# Swaps in an antibody Fv against a Monoglobus peptidoglycan binding-like domain-containing protein

The target was a peptidoglycan binding-like domain-containing protein from Monoglobus.

Target sequence: MWSINDDMRNIFELQVMLRELNRTLGIRLINPDGIFDHETTEAVTQVQKIAGIEPPNGEVDLLTWNEIVSLFRG

Starting Fv (heavy chain HC, light chain LC, each numbered sequentially): VH: EVQLQQSGPELVKPGASVKMSCKASGYNAYSGVIHWVKQKPGQGLEWIGYINFLRDKTKYNEKFKGKATLTSDKSSSTAYMELSSLTSEDSAVYYCAREQDDMYWGQGTLVTVSA VL: DIVMTQSPATLSVTPGDRVSLSCRASQSISYNLHWYRQKSHESPRLLIKYASTRASGIPSRFSGSGSGSDFTLSINSVEPEDVGVYYCQNNYGSLTTFGSGTKLEIK

All structures and binding changes here were computed, and none was measured.

## HC Y27S, S31R and L54M

The HC Y27S, S31R and L54M variant looked like a worse predicted binder than the starting design. HC Tyr27 and Ser31 had hydrogen-bonded to the target backbone at Arg23 and Leu25, while HC Leu54 lay against target Ile50. The variant could not be placed reliably, so the cost could not be traced to one swap.

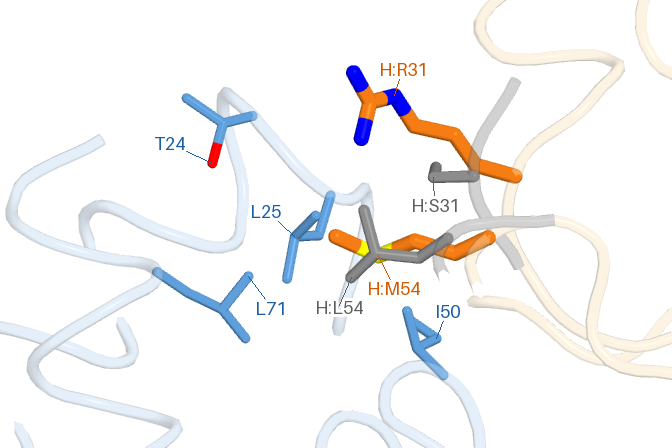
HC L54M and S31R near target Thr24, Leu25, Ile50 and Leu71, with old side chains gray, new ones orange and target residues blue. The close-ups each come from a single predicted structure, whose polar contacts are dashed; the text goes by what most predictions agree on, which may be fewer bonds.

## HC Y30F and N52D, LC Y50I

Following HC Y30F and N52D with LC Y50I, the Fv was predicted to bind far less tightly, and its position became uncertain. HC Asn52 had bonded to the backbone of target Lys49 and Ile50, where aspartate could not donate a hydrogen bond. The design also removed LC Tyr50's ring from target Glu42. HC Tyr30 had made no lasting contact.

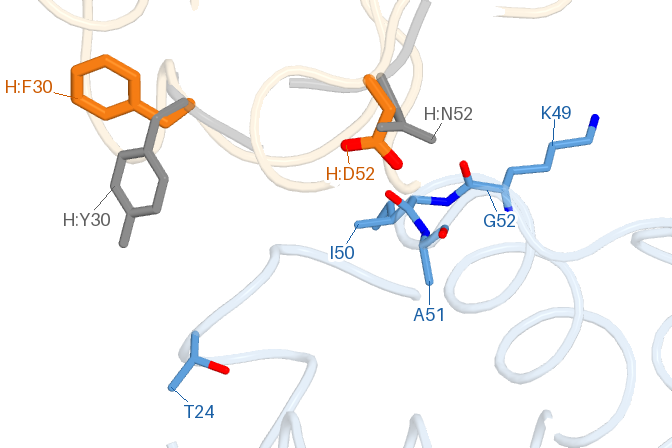
HC N52D and Y30F, overlaid on the earlier pose, near target Thr24, Lys49 and Ile50.

## HC N28A, G32N and N52I, LC G93L

With HC N28A, G32N and N52I and LC G93L in place, the Fv roughly matched the starting design in predicted binding. HC Ala28 still touched target Leu25, and HC Ile52 kept the contact with target Ile50 without asparagine's hydrogen bonds. HC Asn32 and LC Leu93 contributed little contact. Elsewhere, a new bond from LC Thr53 to target Glu42 may have offset the losses. The starting design was retained.

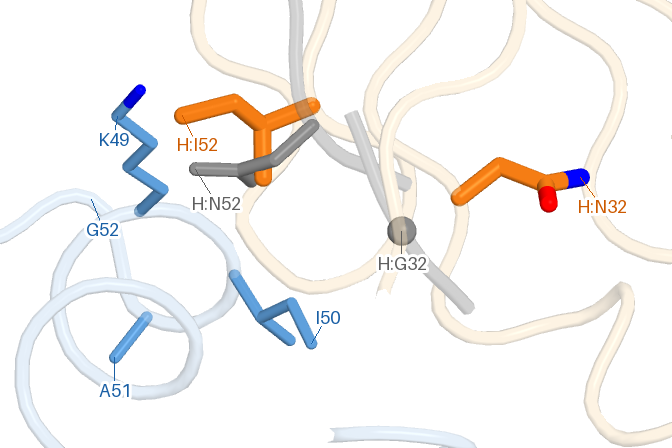
HC N52I and G32N beside target Lys49, Ile50, Ala51 and Gly52.

## HC N52F and R55Y, LC N91H and G93E

The variant carrying HC N52F and R55Y with LC N91H and G93E looked like a far worse binder in the prediction. It replaced three polar partners of the target: HC Asn52 at the backbone, HC Arg55 in a salt bridge with Glu67, and LC Asn91 at Lys49. No dependable pose emerged to show which mattered.

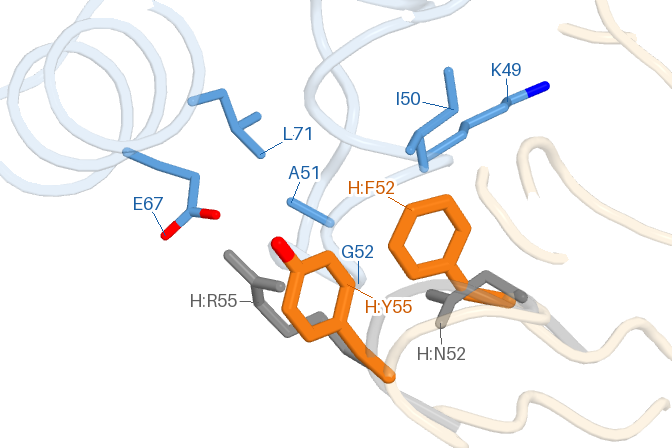
HC N52F and R55Y, overlaid on the earlier pose, near target Ile50, Ala51 and Glu67.

## LC Y31I

Following LC Y31I, the Fv was predicted to bind far more tightly, and this became the best design so far. The tyrosine had rested on target His38 alone, whereas isoleucine reached both His38 and Thr41. Its compact, branched side chain probably fitted this helical surface better. HC Asp101 also gained contacts with target Ile27 and Gln46, and LC Asn32 took over from LC Asn91 in bonding to the target's Lys49 side chain.

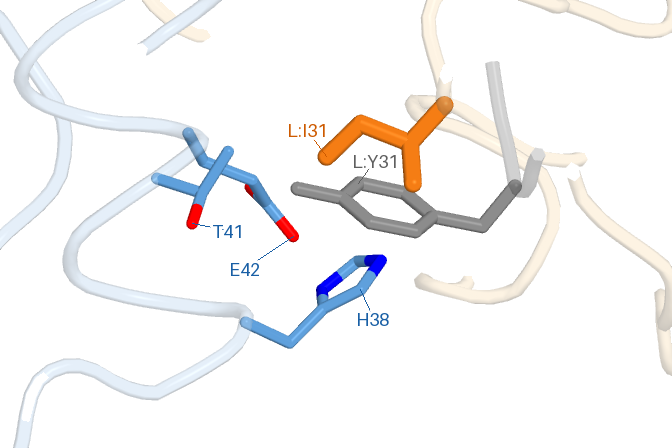
LC Y31I beside target His38, Thr41 and Glu42.

## LC S94T

With LC S94T in place, the Fv was predicted to underperform the best design so far. Serine had bonded to target Glu54 through both side chain and backbone, but threonine only grazed it. LC Asn32 and Tyr92 also lost contacts with target Lys49, Pro55 and Pro56, suggesting that the added methyl group unsettled the neighboring loops.

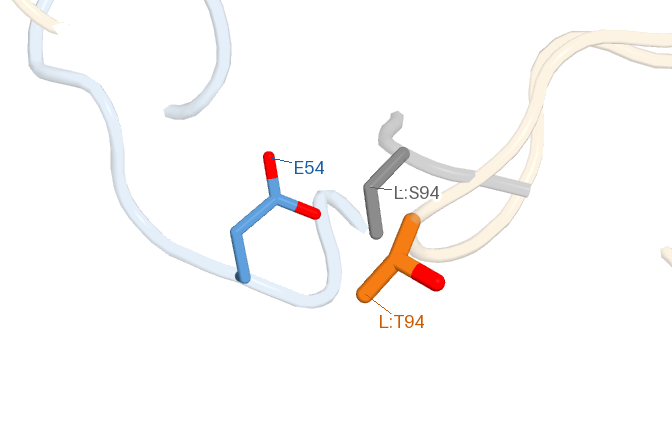
LC S94T beside target Glu54.

## HC Y30N and E99L, LC G93L

The HC Y30N, E99L and LC G93L variant looked like a far worse predicted binder than the best design so far, and could not be positioned with confidence. HC Tyr30 and LC Gly93 had only brushed the target, whereas HC Glu99 had formed a salt bridge with its Lys49. Putting leucine beside that charge was the likeliest cause, though it was not tested alone.

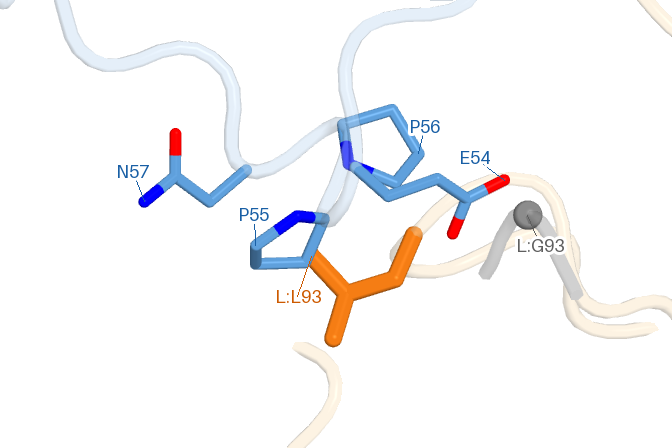
LC G93L, overlaid on the earlier pose, near target Glu54, Pro55, Pro56 and Asn57.

## HC Y30F, G32D, Y50F and D101I

Following HC Y30F, G32D, Y50F and D101I, predicted binding was far weaker, with no reliable pose. The swaps removed the groups through which HC Tyr50 bonded to target Glu54 and HC Asp101 to target Gln46. They also put a charge at HC position 32, near the target's hydrophobic Ile50. Any of these could have contributed.

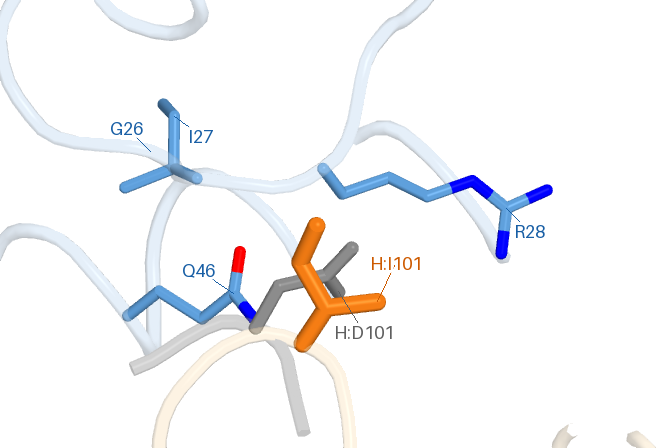
HC D101I near target Gly26, Ile27, Arg28 and Gln46.

## HC V33I and D101T, LC T53S and N91D

With HC V33I and D101T and LC T53S and N91D in place, the Fv fell short of the best design so far in predicted binding. HC Ile33 extended its reach from target Lys49 to Ile50, LC Asp91 formed a salt bridge with Lys49, and LC Ser53 kept the bond to target Glu42. HC Thr101, however, traded packing on target Ile27 and Arg28 and a side-chain bond to Gln46 for bonds to the Gly26 backbone. That trade, or lost contacts such as HC Tyr50's with target Glu54, may have outweighed the gains.

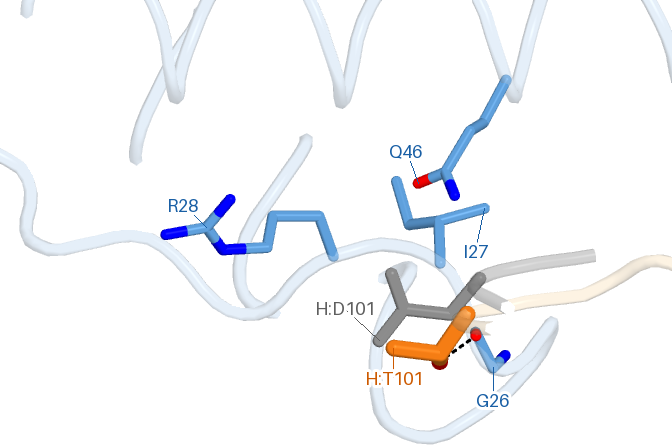
HC D101T beside target Gly26, Ile27, Arg28 and Gln46.

## HC V33W, Y50R and L54Y

The HC V33W, Y50R and L54Y variant looked like a far worse binder in the prediction. All three larger side chains made less contact. HC Trp33 and Arg50 merely skimmed target Lys49 and Glu54, and HC Tyr54 lost target Ile50. HC Arg55 and LC Ser94 also gave up contacts, suggesting that the extra bulk fitted poorly.

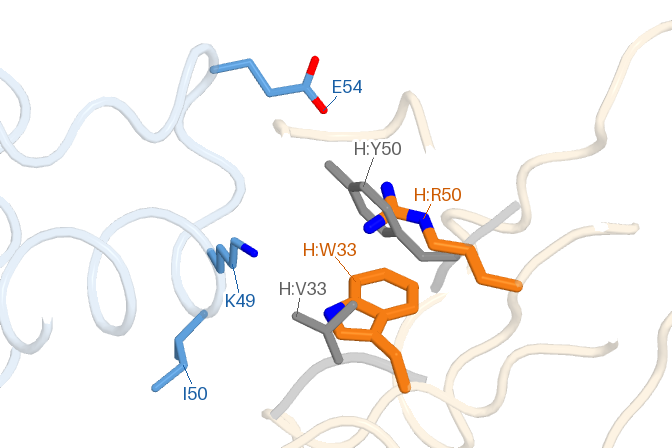
HC V33W and Y50R near target Lys49, Ile50 and Glu54.

## LC S52D

Following LC S52D, the Fv was predicted to bind far less tightly than the best design so far. Aspartate gained a hydrogen bond to target His38, which serine had scarcely touched. However, HC Asp101 lost a bond to target Gln46, and LC Asn32 lost those to target Lys49 and Pro56. LC Lys49 also came close to the like-charged target Arg28. One local gain apparently disturbed a wider network.

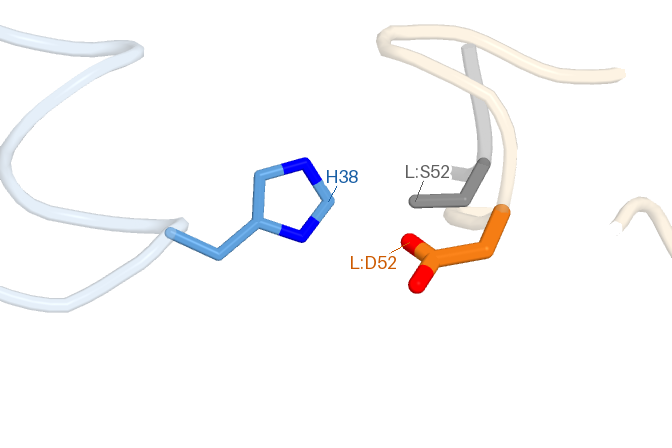
LC S52D beside target His38.

## LC Y50F

With LC Y50F in place, the Fv was predicted to underperform the best design so far. Phenylalanine kept tyrosine's backbone bond to target His38 and its packing on Glu42, Thr45 and Gln46. The contacts did not explain the decline, though the hydroxyl may have suited these polar surroundings.

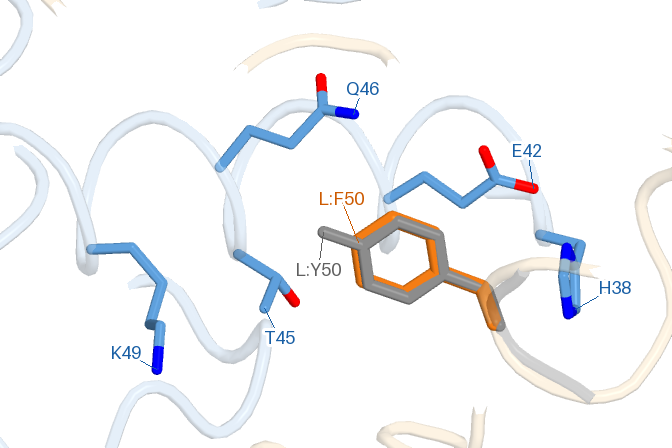
LC Y50F among target His38, Glu42, Thr45, Gln46 and Lys49.

## HC Y30D and D101N, LC S30G and T53S

The variant with HC Y30D and D101N and LC S30G and T53S looked like a better predicted binder, and became the best design so far. HC Asn101 kept aspartate's packing and its bonds to target Gln46, added a backbone bond to Gly26, and removed a negative charge near target Glu42. That glutamate kept its bond to LC position 53 and gained a salt bridge with LC Lys49, while LC Tyr50 bonded to target Lys49. Neither new residue at position 30 touched the target steadily. Charge relief was a plausible explanation, but no swap was isolated.

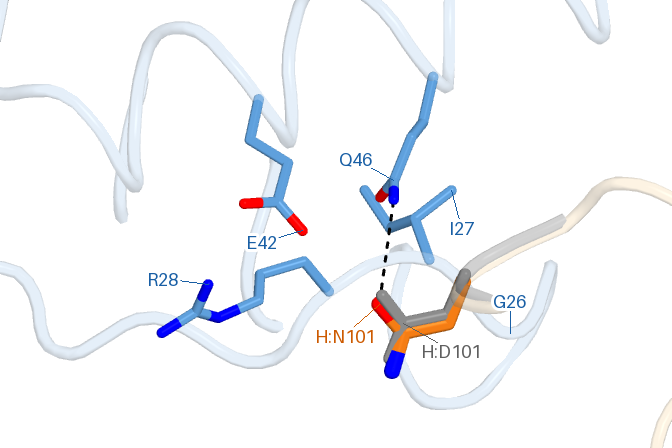
HC D101N near target Gly26, Ile27, Arg28, Glu42 and Gln46.

## HC R55G, LC I31M and N91T

Following HC R55G with LC I31M and N91T, the Fv was predicted to bind less tightly. All three positions lost hold of the target: HC 55 at Ala51 and Glu67, LC 31 at His38 and Thr41, and LC 91 at Lys49. The pose shifted, and fresh HC contacts with target Asn22, Leu25 and Ile50 apparently did not compensate.

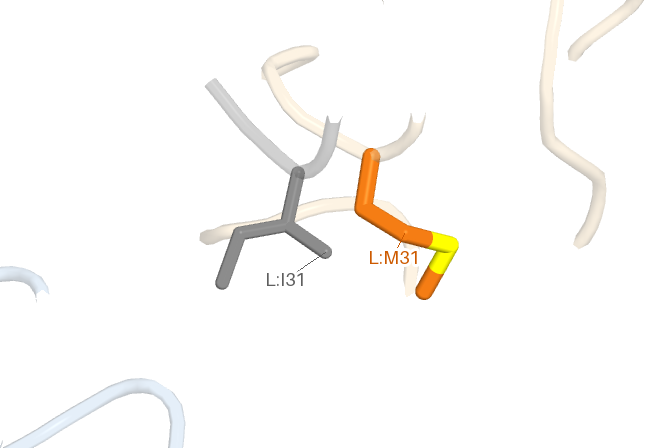
LC I31M, with the earlier binder overlaid on the new pose and no target residue close enough to draw.

## HC V33I and F53K, LC N91D

With HC V33I and F53K and LC N91D in place, the Fv was predicted to outperform the best design so far, and replaced it. LC Asp91 exchanged a backbone hydrogen bond for a salt bridge with target Lys49, and HC Ile33 still lay against that lysine. HC position 53 had no stable contact before or after. HC Ala29 and Ser31 gained packing on target Leu25, while HC Tyr27, Asn28 and Tyr50 lost contacts. The salt bridge probably helped, but V33I and N91D had also appeared in the weaker design containing HC D101T, so context mattered.

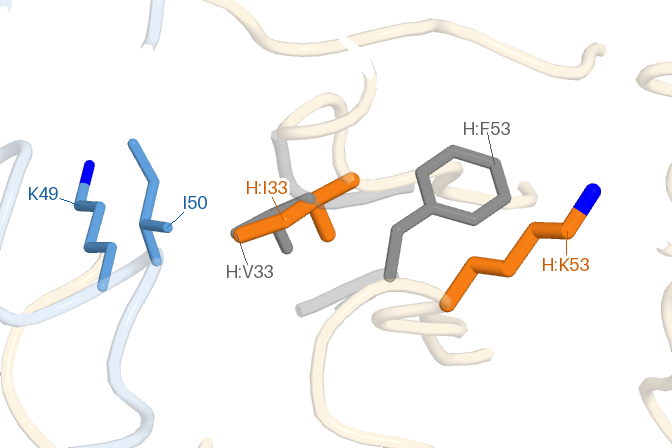
HC V33I and F53K near target Lys49 and Ile50.

## HC S31A, K57E and N101D, LC S94I

The variant with HC S31A, K57E and N101D and LC S94I looked like a worse predicted binder than the best design so far. HC Ala31 and Glu57 lost the bonds to the target backbone at Leu25 and Gly52, and HC Asp101 restored the like charge near target Glu42. LC Ile94 gained packing on target Glu54, seemingly too little to make up for these changes.

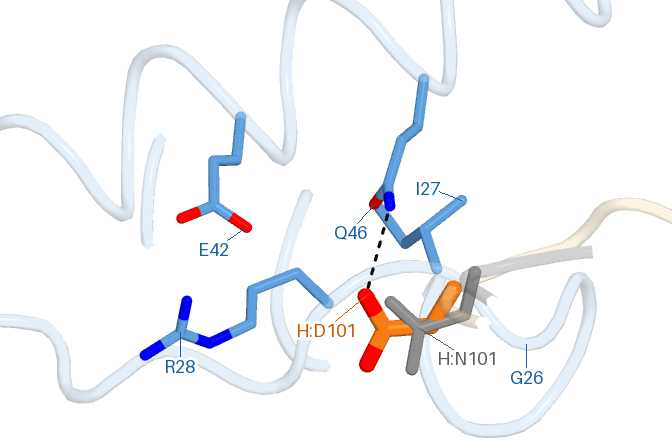
HC N101D near target Gly26, Ile27, Arg28, Glu42 and Gln46.

## LC Y50S, S53N and G93Y

Following LC Y50S, S53N and G93Y, the Fv was predicted to bind far less tightly. LC Ser50 and Asn53 both bonded to target Glu42, and LC Tyr93 settled against target Pro55. Serine, however, lost tyrosine's packing on target Thr45 and Gln46 and its bond to target Lys49. Losing that broad contact was the likeliest cause.

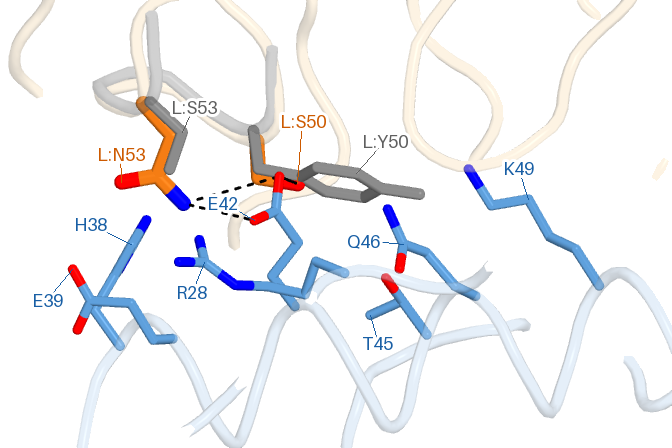
LC Y50S and S53N near target His38, Glu42, Thr45, Gln46 and Lys49.

## The best design and what the target favored

The overall best design carried HC Y30D, V33I, F53K and D101N with LC S30G, Y31I, T53S and N91D. It had a confidently modelled interface and was predicted to bind far better than the starting Fv.

Final sequences: VH: EVQLQQSGPELVKPGASVKMSCKASGYNADSGIIHWVKQKPGQGLEWIGYINKLRDKTKYNEKFKGKATLTSDKSSSTAYMELSSLTSEDSAVYYCAREQNDMYWGQGTLVTVSA VL: DIVMTQSPATLSVTPGDRVSLSCRASQSIGINLHWYRQKSHESPRLLIKYASSRASGIPSRFSGSGSGSDFTLSINSVEPEDVGVYYCQNDYGSLTTFGSGTKLEIK

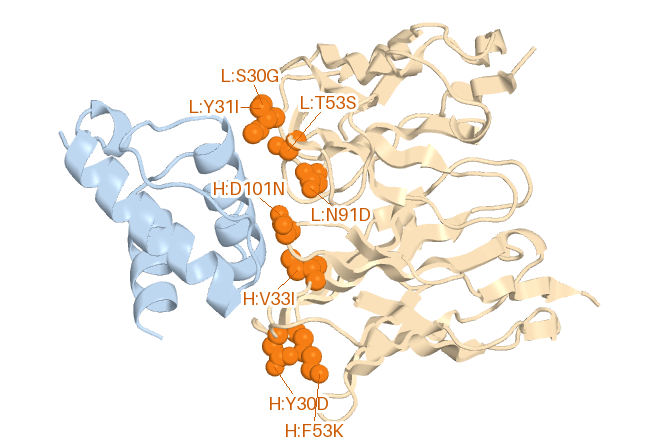
The final complex, with the target pale blue, the binder pale orange and side chains that differ from the start shown as orange spheres.

The clearest predicted preferences came from single swaps. LC position 31 favored a branched hydrophobic isoleucine against target His38 and Thr41. LC position 50 favored tyrosine, hydroxyl included, lying across target Glu42, Thr45 and Gln46. Small serines were preferred to aspartate at LC 52 and threonine at LC 94.

Combined swaps suggested, less firmly, that the predictions favored matched charges. Target Lys49 sat between acidic HC Glu99 and LC Asp91, with aliphatic HC Ile33 alongside. Target Glu42, Glu54 and Glu67 paired with LC Lys49, HC Lys59 and HC Arg55, respectively. HC position 101 did best with a neutral amide that bonded to target Gln46 without repelling Glu42. HC Ser31, Asn52 and Lys57 supplied hydrogen bonds to the target backbone, although isoleucine at HC 52 was tolerated in one combination.

The predictions disfavored designs that added bulk at HC 33, 50 and 54 together, removed the salt bridges to target Lys49 or Glu67, or gained one hydrogen bond at the expense of several existing contacts.